Interviewer: The target is EvbL, from Actinomycetes: MSVPAAVKSEIQNIGGAFMFSRETKAFGASTGVDGFIGPYTRGRGGVLGDVDADVVTAAFGFFEPATVRAAWESVSMPPAEAASGYLAACRDFGRRKLAGFDSAERLAELLQTVVDDADVAGVSLFAGWRALPSAPDAPGQVLQLIHCLRELRGGVHLIAVRSVGLAPFEAVLIGGSPLADGPTQARRFGWGDRVDSTEVTVAMRQRWDAAEALTDELIAPAFAGLDEAAGKELVTLLQEAHATVFTR

The starting minibinder is: DEEEEEKLEELKEGIKEVLEAGYMDYDNITPEEYKKSIVLYLKLVIDDYGAEDAEDVIREVFEEKKEEIGDEAIEHLEKILKELIEYAEEVMEE

Folding the sequences together gives this model.
């Protein structure tokens, strides 16, 4: 199993946990806007700067444009301030959950190598998040770098989906989720008007499968700077960090 | 008291956010892997906002969610519910 495939779940889970953490909810409250999507959009997208909502939509990829516009415009906190606050929440989550994780410094070194080697072409959220200053402490740095890698994978996935001839809406309609079939998930993302008029064909499903495989291929070069031993070490340390984050 | 009521509201909101959050990363994992990730996130929410009286809140949110999802997803939702209730009980016993 390749290193990027072996660590995908740990990076997804740890970074996802940050998004639902009490630190992130405190950031949301600081915006003065109720609900998840507004603070999420402004905090995550703040690195893009003071831009039109269509730029945020382009970077987010899979959300319906009017939904993104409403969320982006609902928060008056300046984008740079929101990015800084979201980053602070990310670092604080890491400090809390990885406080006793002795290998945090080594894990940060390995993750930094991967982030530094990644190409920013076509992945603007990754580029913006990578450009922010590193946390001065290893636990905060680990979470910051995990967030960068989630943005890298998300951006690469959007490139793969578009490369195989699928629109973002079609990818959502095909992919769905374990809790909702594709049509239901597409309605949640704001695509309801198009769901009943779009048929998912065998050819579309084949394109989706190809996009999934292409995503793995496109992210792999970022890991090429790790030799075999460092790659195995990264896998082990991410498994240990995952266990630490999700232990009470 | 007022602080306990605030924690229960935060728990309810947190559970809804996890179940409703839009998700580029979910396209790359199997339904079984995604189910495990969701459970991890929901356990974190329980840890952050409290396990006391959590069963009633968790059931309320899941009943609302069942009205929004198709029949195929209900089985997964019921398994997640059972696991979360067991987890909340374990937290209370500690």
């Amino acid at each position: 199993m390749s290193v990027p495939a072996a660590v995908k779940s740990e990076i997804q889970n740890i970074g996802g946990a940050f998004m639902f953490s009490r630190e992130t909810k405190a950031f949301g409250a600081s915006t003065g806007v109720d609900g998840f999507i507004g603070p999420y959009t402004r905090g995550r997208g703040g690195v893009l700067g003071d831009v039109d909502a269509d730029v945020v939509t382009a970077a987010f990829g899979f959300f319906e444009p009017a939904t993104v516009r409403a969320a982006w415009e609902s928060v008056s906190m300046p984008p740079a301030e929101a990015a800084s606050g979201y980053l602070a929440a990310c670092r604080d989550f890491g400090r809390r959950k990885l406080a006793g994780f002795d290998s945090a410094e080594r894990l940060a070194e390995l993750l930094q190598t991967v982030v530094d080697d990644a190409d920013v072409a076509g992945v603007s959220l990754f580029a913006g998040w990578r450009a922010l200053p590193s946390a001065p402490d290893a636990p905060g740095q680990v979470l910051q770098l995990i967030h960068c890698l989630r943005e890298l994978r998300g951006g690469v996935h959007l490139i793969a989906v578009r490369s195989v001839g699928l629109a973002p809406f079609e990818a959502v309609l095909i992919g769905g989720s374990p809790l909702a079939d594709g049509p239901t998930q597409a309605r949640r993302f704001g695509w309801g008007d198009r769901v009943d008029s779009t048929e998912v064909t065998v050819a579309m499903r084949q394109r989706w499968d190809a996009a999934e495989a292409l995503t793995d291929e496109l992210i792999a070069p970022a890991f090429a700077g790790l030799d075999e031993a460092a790659g195995k070490e990264l896998v082990t340390l991410l498994q240990e960090a995952h266990a630490t984050v999700f232990t009470r | 008291d007022e602080e306990e009521e605030e924690k229960l509201e935060e728990l309810k909101e947190g559970i809804k956010e996890v179940l409703e959050a839009g998700y580029m990363d979910y396209d790359n994992i199997t339904p079984e892997e995604y189910k495990k990730s969701i459970v991890l996130y929901l356990k974190l929410v329980i840890d952050d906002y409290g396990a006391e009286d959590a069963e009633d809140v968790i059931r309320e949110v899941f009943e609302e969610k069942k009205e929004e999802i198709g029949d195929e997803a209900i089985e997964h939702l019921e398994k997640i519910l059972k696991e979360l209730i067991e987890y909340a009980e374990e937290v209370m016993e500690e």

Designer: All structures here are computed, and so is every judgment of whether a change raises, lowers or preserves binding.

Interviewer: How does the Y49→H variant fare against the starting design?

Designer: It is predicted to fare worse. In binder helix 2, Y49 rests against target R22 and K25, while the smaller histidine finds no lasting contact. The binder shifts, and its D48 loses a hydrogen bond to the target's R22 backbone. Tyrosine's broad ring probably suits those long basic side chains better.

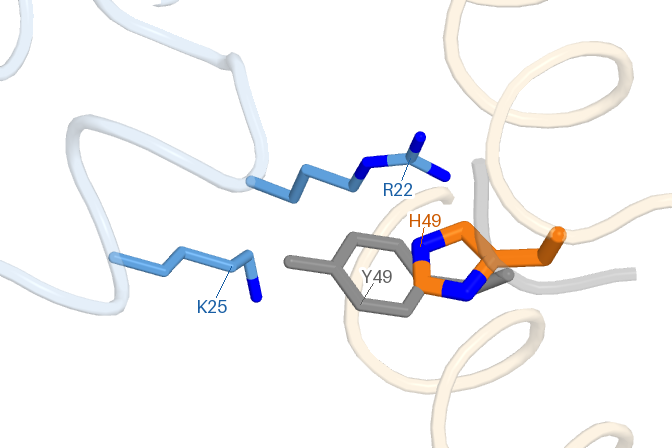
Y49→H beside target R22 and K25, with the old side chain gray, the new one orange and target residues blue. In every panel, a dashed line is a polar contact in that particular model; some don't hold up in repeat predictions, and the text doesn't count them.

Interviewer: True or false: S37→K + L44→P + Y49→Q changes binding very little.

Designer: False; predicted binding deteriorates sharply, with no reliable placement on the target. All three sit in binder helix 2, where S37 hydrogen-bonds to target N13 and L44 nestles against target A17, S21 and F93. Proline disrupts helices, making it a suspect, though the substitutions aren't tested separately.

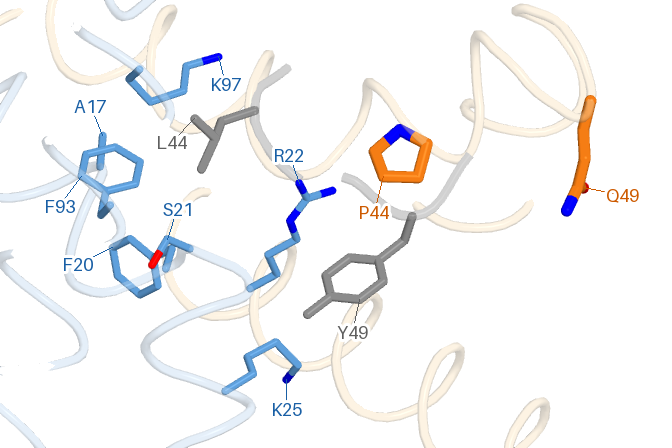
L44→P and Y49→Q laid onto the earlier pose, near target A17, S21, R22, K25 and F93.

Interviewer: How does A21→L + M24→Q + Y87→N alter the interaction?

Designer: The modelled interaction is greatly diminished, and the binder's position becomes uncertain. Originally, A21 in helix 1 meets target F20 and F36, loop residue M24 has no consistent partner, and Y87 in helix 4 lies against target R248. I can't assign the loss to any one substitution.

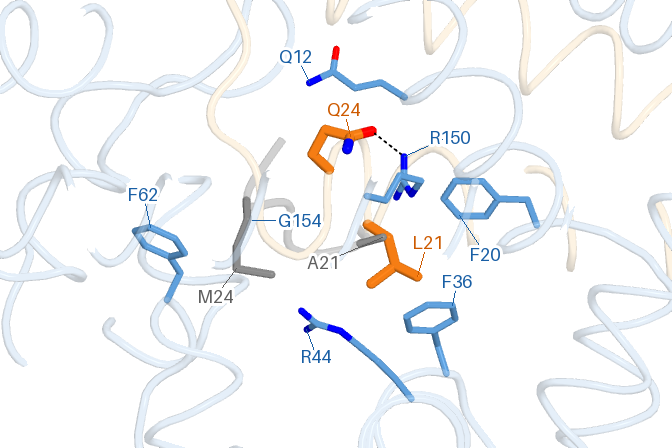
A21→L and M24→Q, with target Q12, F20, F36 and F62.

Interviewer: With E68→A, is binding increased, decreased or unchanged?

Designer: Decreased, by a lot, in the prediction, and no trustworthy pose emerges. E68 in binder helix 3 only grazes target R188. Its negative charge might help near that arginine, but so faint a contact doesn't explain the drop.

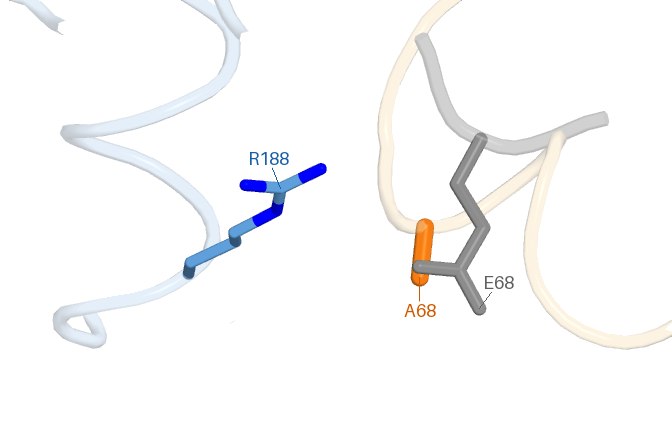
E68→A laid onto the earlier pose, near target R188.

Interviewer: Is binding impaired by V18→W + M24→Y + Y34→W?

Designer: Yes, the prediction has it badly impaired. Binder position 18 trades target F20 for F246, Y24 reaches target F20 and R188, and position 34 slides from target S177 and P178 to P178 and L179. The binder shifts, and its E17 loses a salt bridge to target K25. The added bulk may force a poorer fit despite the new contacts.

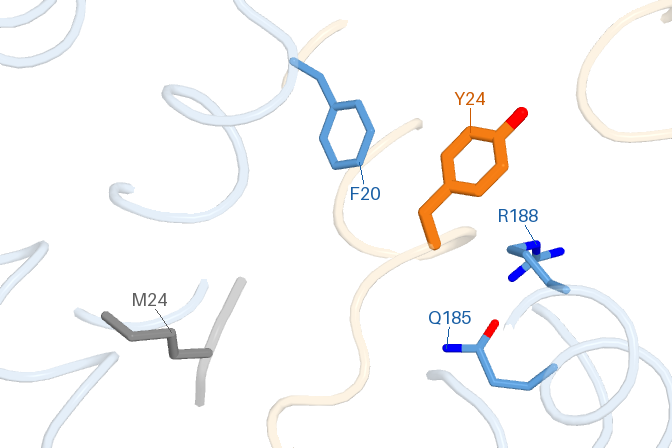
M24→Y near target F20, Q185 and R188, with the old binder laid onto the new pose.

Interviewer: After V18→S, does binding go down?

Designer: Yes, it is expected to fall steeply, leaving no dependable pose. V18 in binder helix 1 presses against the ring of target F20. Serine is smaller and polar, so it probably can't supply that hydrophobic contact.

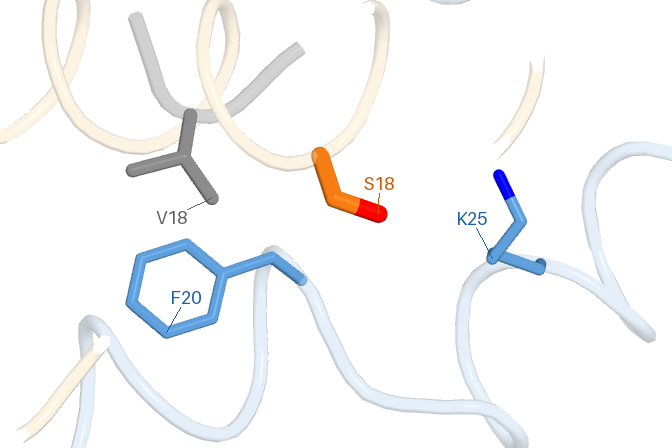
V18→S near target F20 and K25.

Interviewer: How does G22→I + M24→Y + L44→H compare with the current lead?

Designer: It is predicted to fare far worse, with no clear docking position, so the starting design remains the lead. G22, ending binder helix 1, just brushes target F189 and may lack room for isoleucine. H44 brings polarity where leucine meets target A17 and F93. Either could contribute, as could the loop's new tyrosine.

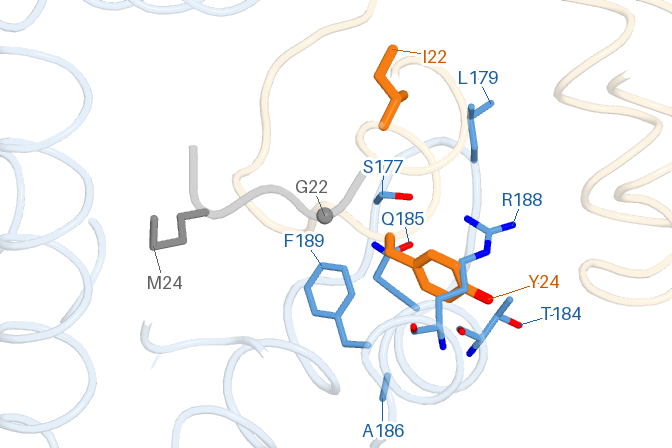
M24→Y and G22→I laid onto the earlier pose, near target L179, Q185, R188 and F189.

Interviewer: True or false: E17→M + S37→K + V91→L makes little difference.

Designer: False; computed binding collapses, and the pose is unresolved. Methionine can't form binder E17's salt bridge to target K25. Lysine is much longer than the serine that bonds to target N13, and leucine enlarges a helix 4 residue touching target R248. Their separate effects are unknown.

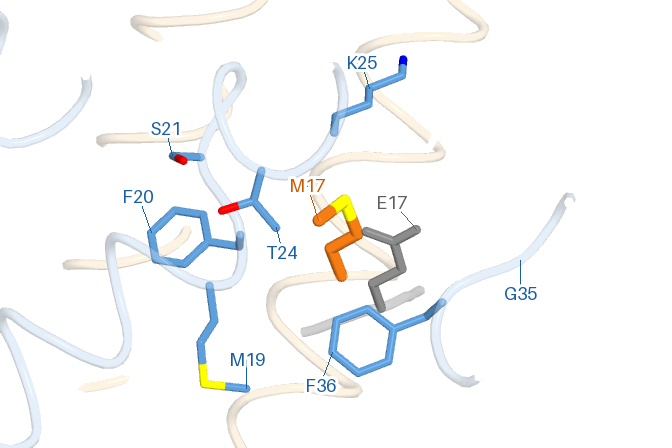
E17→M among target F20, K25 and F36.

Interviewer: What does E17→D + V18→G + L19→V do to the interaction?

Designer: It is predicted to be much diminished, without a credible pose. In binder helix 1, aspartate keeps the charge facing target K25, and L19 has only glancing contact with target L179 and R188. I suspect G18, which removes the side chain meeting target F20, as serine there also does badly. Glycine and valine may weaken the helix too.

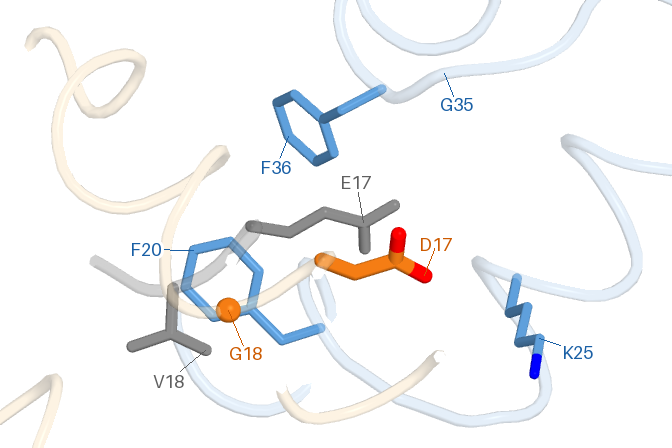
E17→D and V18→G near target F20, K25 and F36.

Interviewer: How would you classify binding with E10→R + L44→P + E68→G?

Designer: As heavily decreased in the model, which can't place the binder reliably. R10 in binder helix 1 puts positive charge near target K25, and proline again interrupts helix 2. The variant also removes E68, whose replacement by alanine is damaging alone, so several causes are plausible.

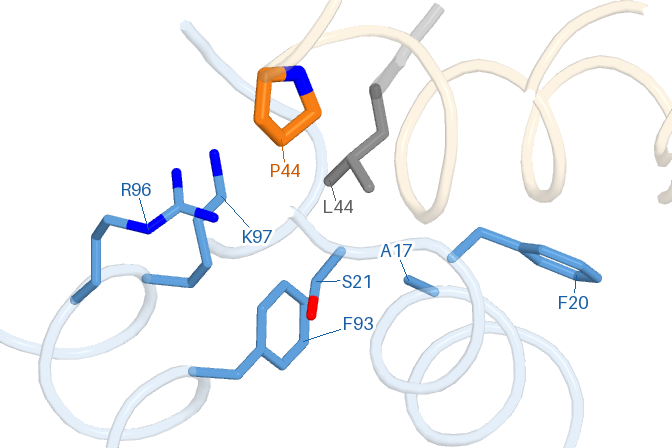
L44→P laid onto the earlier pose, near target A17, S21 and F93.

Interviewer: Does E17→W impair binding?

Designer: Yes, severely, according to the prediction, and no convincing pose remains. Binder E17 pairs with target K25 and lies against target F36. Tryptophan gives up the charge and adds bulk, and a neighboring aromatic ring apparently doesn't compensate.

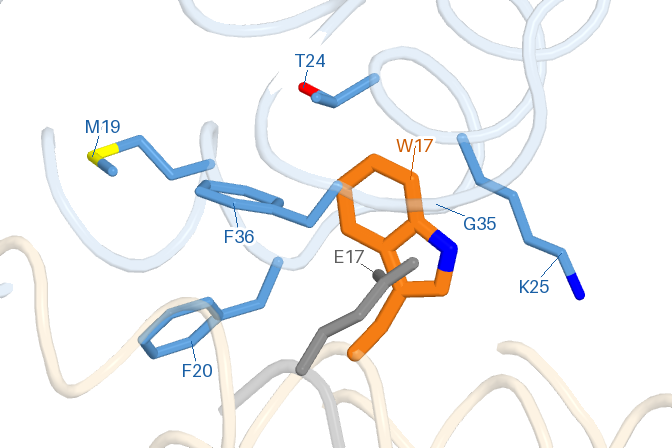
E17→W among target F20, K25 and F36.

Interviewer: Does binding go down with Y34→Q?

Designer: No, predicted binding goes up, and this becomes the current lead. In binder helix 2, Y34 touches target S177 and P178, whereas glutamine touches only P178. Meanwhile, binder Y23 gains contact with target P178 and L179. The slimmer side chain may let the binder's loop settle against this target loop.

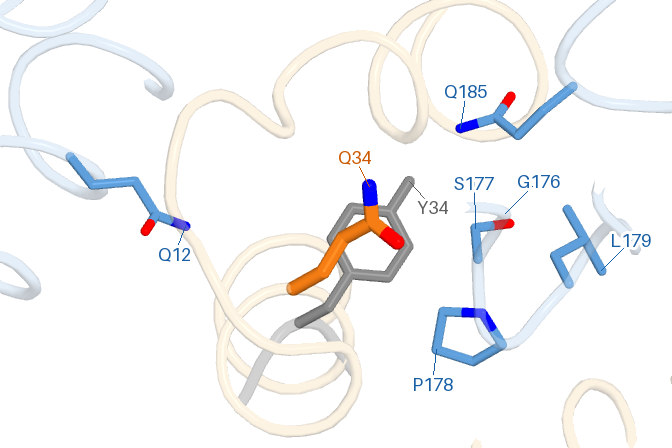
Y34→Q beside target S177, P178 and L179.

Interviewer: How does E17→D + A21→Y + Y41→F fare on top of that?

Designer: It is predicted to fare better and becomes the current lead, keeping Q34. Binder D17 retains the salt bridge to target K25 and touches both F20 and F36. Y21 extends alanine's contacts with those target rings to I37. F41 loses tyrosine's hydrogen bond to the target's Q12 backbone but still lies over N13, G16, A17 and F20.

Elsewhere, the backbones of binder L19 and E20 gain hydrogen bonds to target R188, and that of binder Y26 to target H157. Fuller packing around the target's aromatic patch may help, but no substitution earns the credit alone.

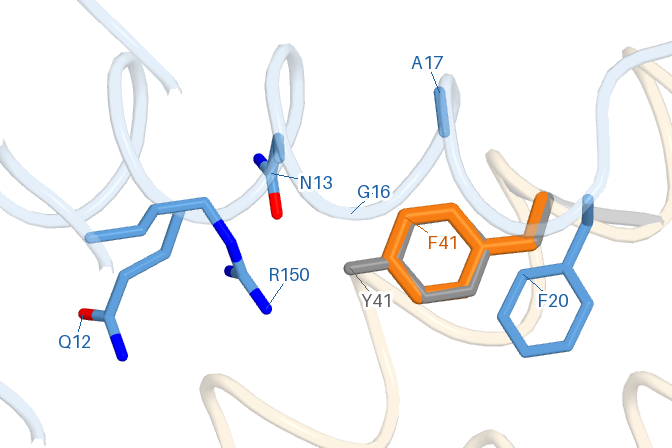
Y41→F near target Q12, N13, G16, A17 and F20.

Interviewer: True or false: adding E20→R + M24→A + D48→E barely changes binding.

Designer: False; predicted binding deteriorates greatly. Binder R20 still touches target R188, but E20's salt bridge and backbone hydrogen bond are gone. A24 gives up methionine's packing in the current lead against target F63, R188 and F189. E48 keeps the salt bridge to target R96 and adds one to R22, but loses the bond to R22's backbone. Binder E10 and D17 also lose their pairing with target K25. Together, these losses probably outweigh the gain.

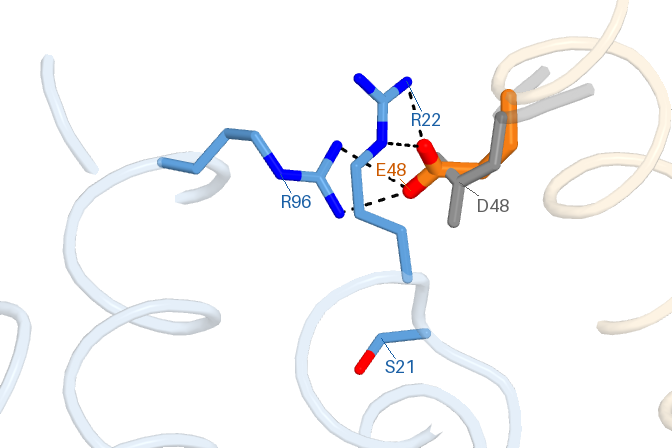
D48→E beside target S21, R22 and R96.

Interviewer: Which design is best overall?

Designer: The one carrying E17→D + A21→Y + Y34→Q + Y41→F. Its predicted binding is far better than the start's, and its interface is modelled with confidence.

Its sequence is: DEEEEEKLEELKEGIKDVLEYGYMDYDNITPEEQKKSIVLFLKLVIDDYGAEDAEDVIREVFEEKKEEIGDEAIEHLEKILKELIEYAEEVMEE

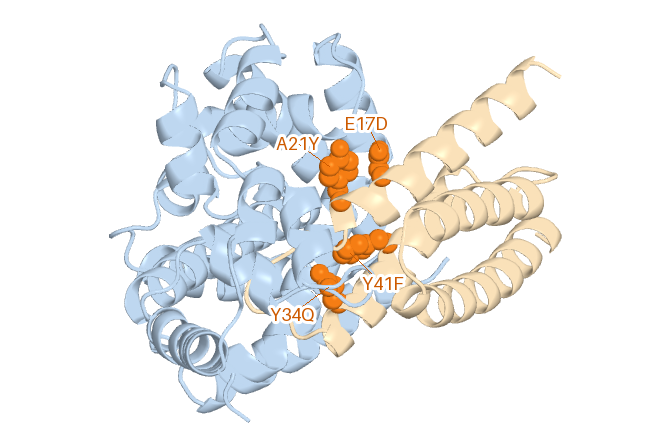
The final complex, with the target pale blue, the binder pale orange and side chains that differ from the start as orange spheres.

Interviewer: So what does this target want from a binder?

Designer: The predictions favor hydrophobic cover for the target's F20, F36 and A17, supplied by binder V18, Y21, F41 and L44. Around that, they favor acidic residues facing the target's basic ones: binder E10, E13 and D17 at K25, E20 at R188, and D48 at R96. Binder Y49 suits target R22 and K25 better than histidine does.

In the binder's loop, Y23 lies against target S177 through L179, M24 against F63 and F189, and Y26 among F62, F189 and W208. Nearby, glutamine is favored over tyrosine at binder position 34.

On the binder, the predictions argue against serine at 18, tryptophan at 17 and, for unclear reasons, alanine at 68. Proline at 44, lysine at 37, tyrosine at 24 and arginine at 10 or 20 also look risky, though they appear only alongside other substitutions.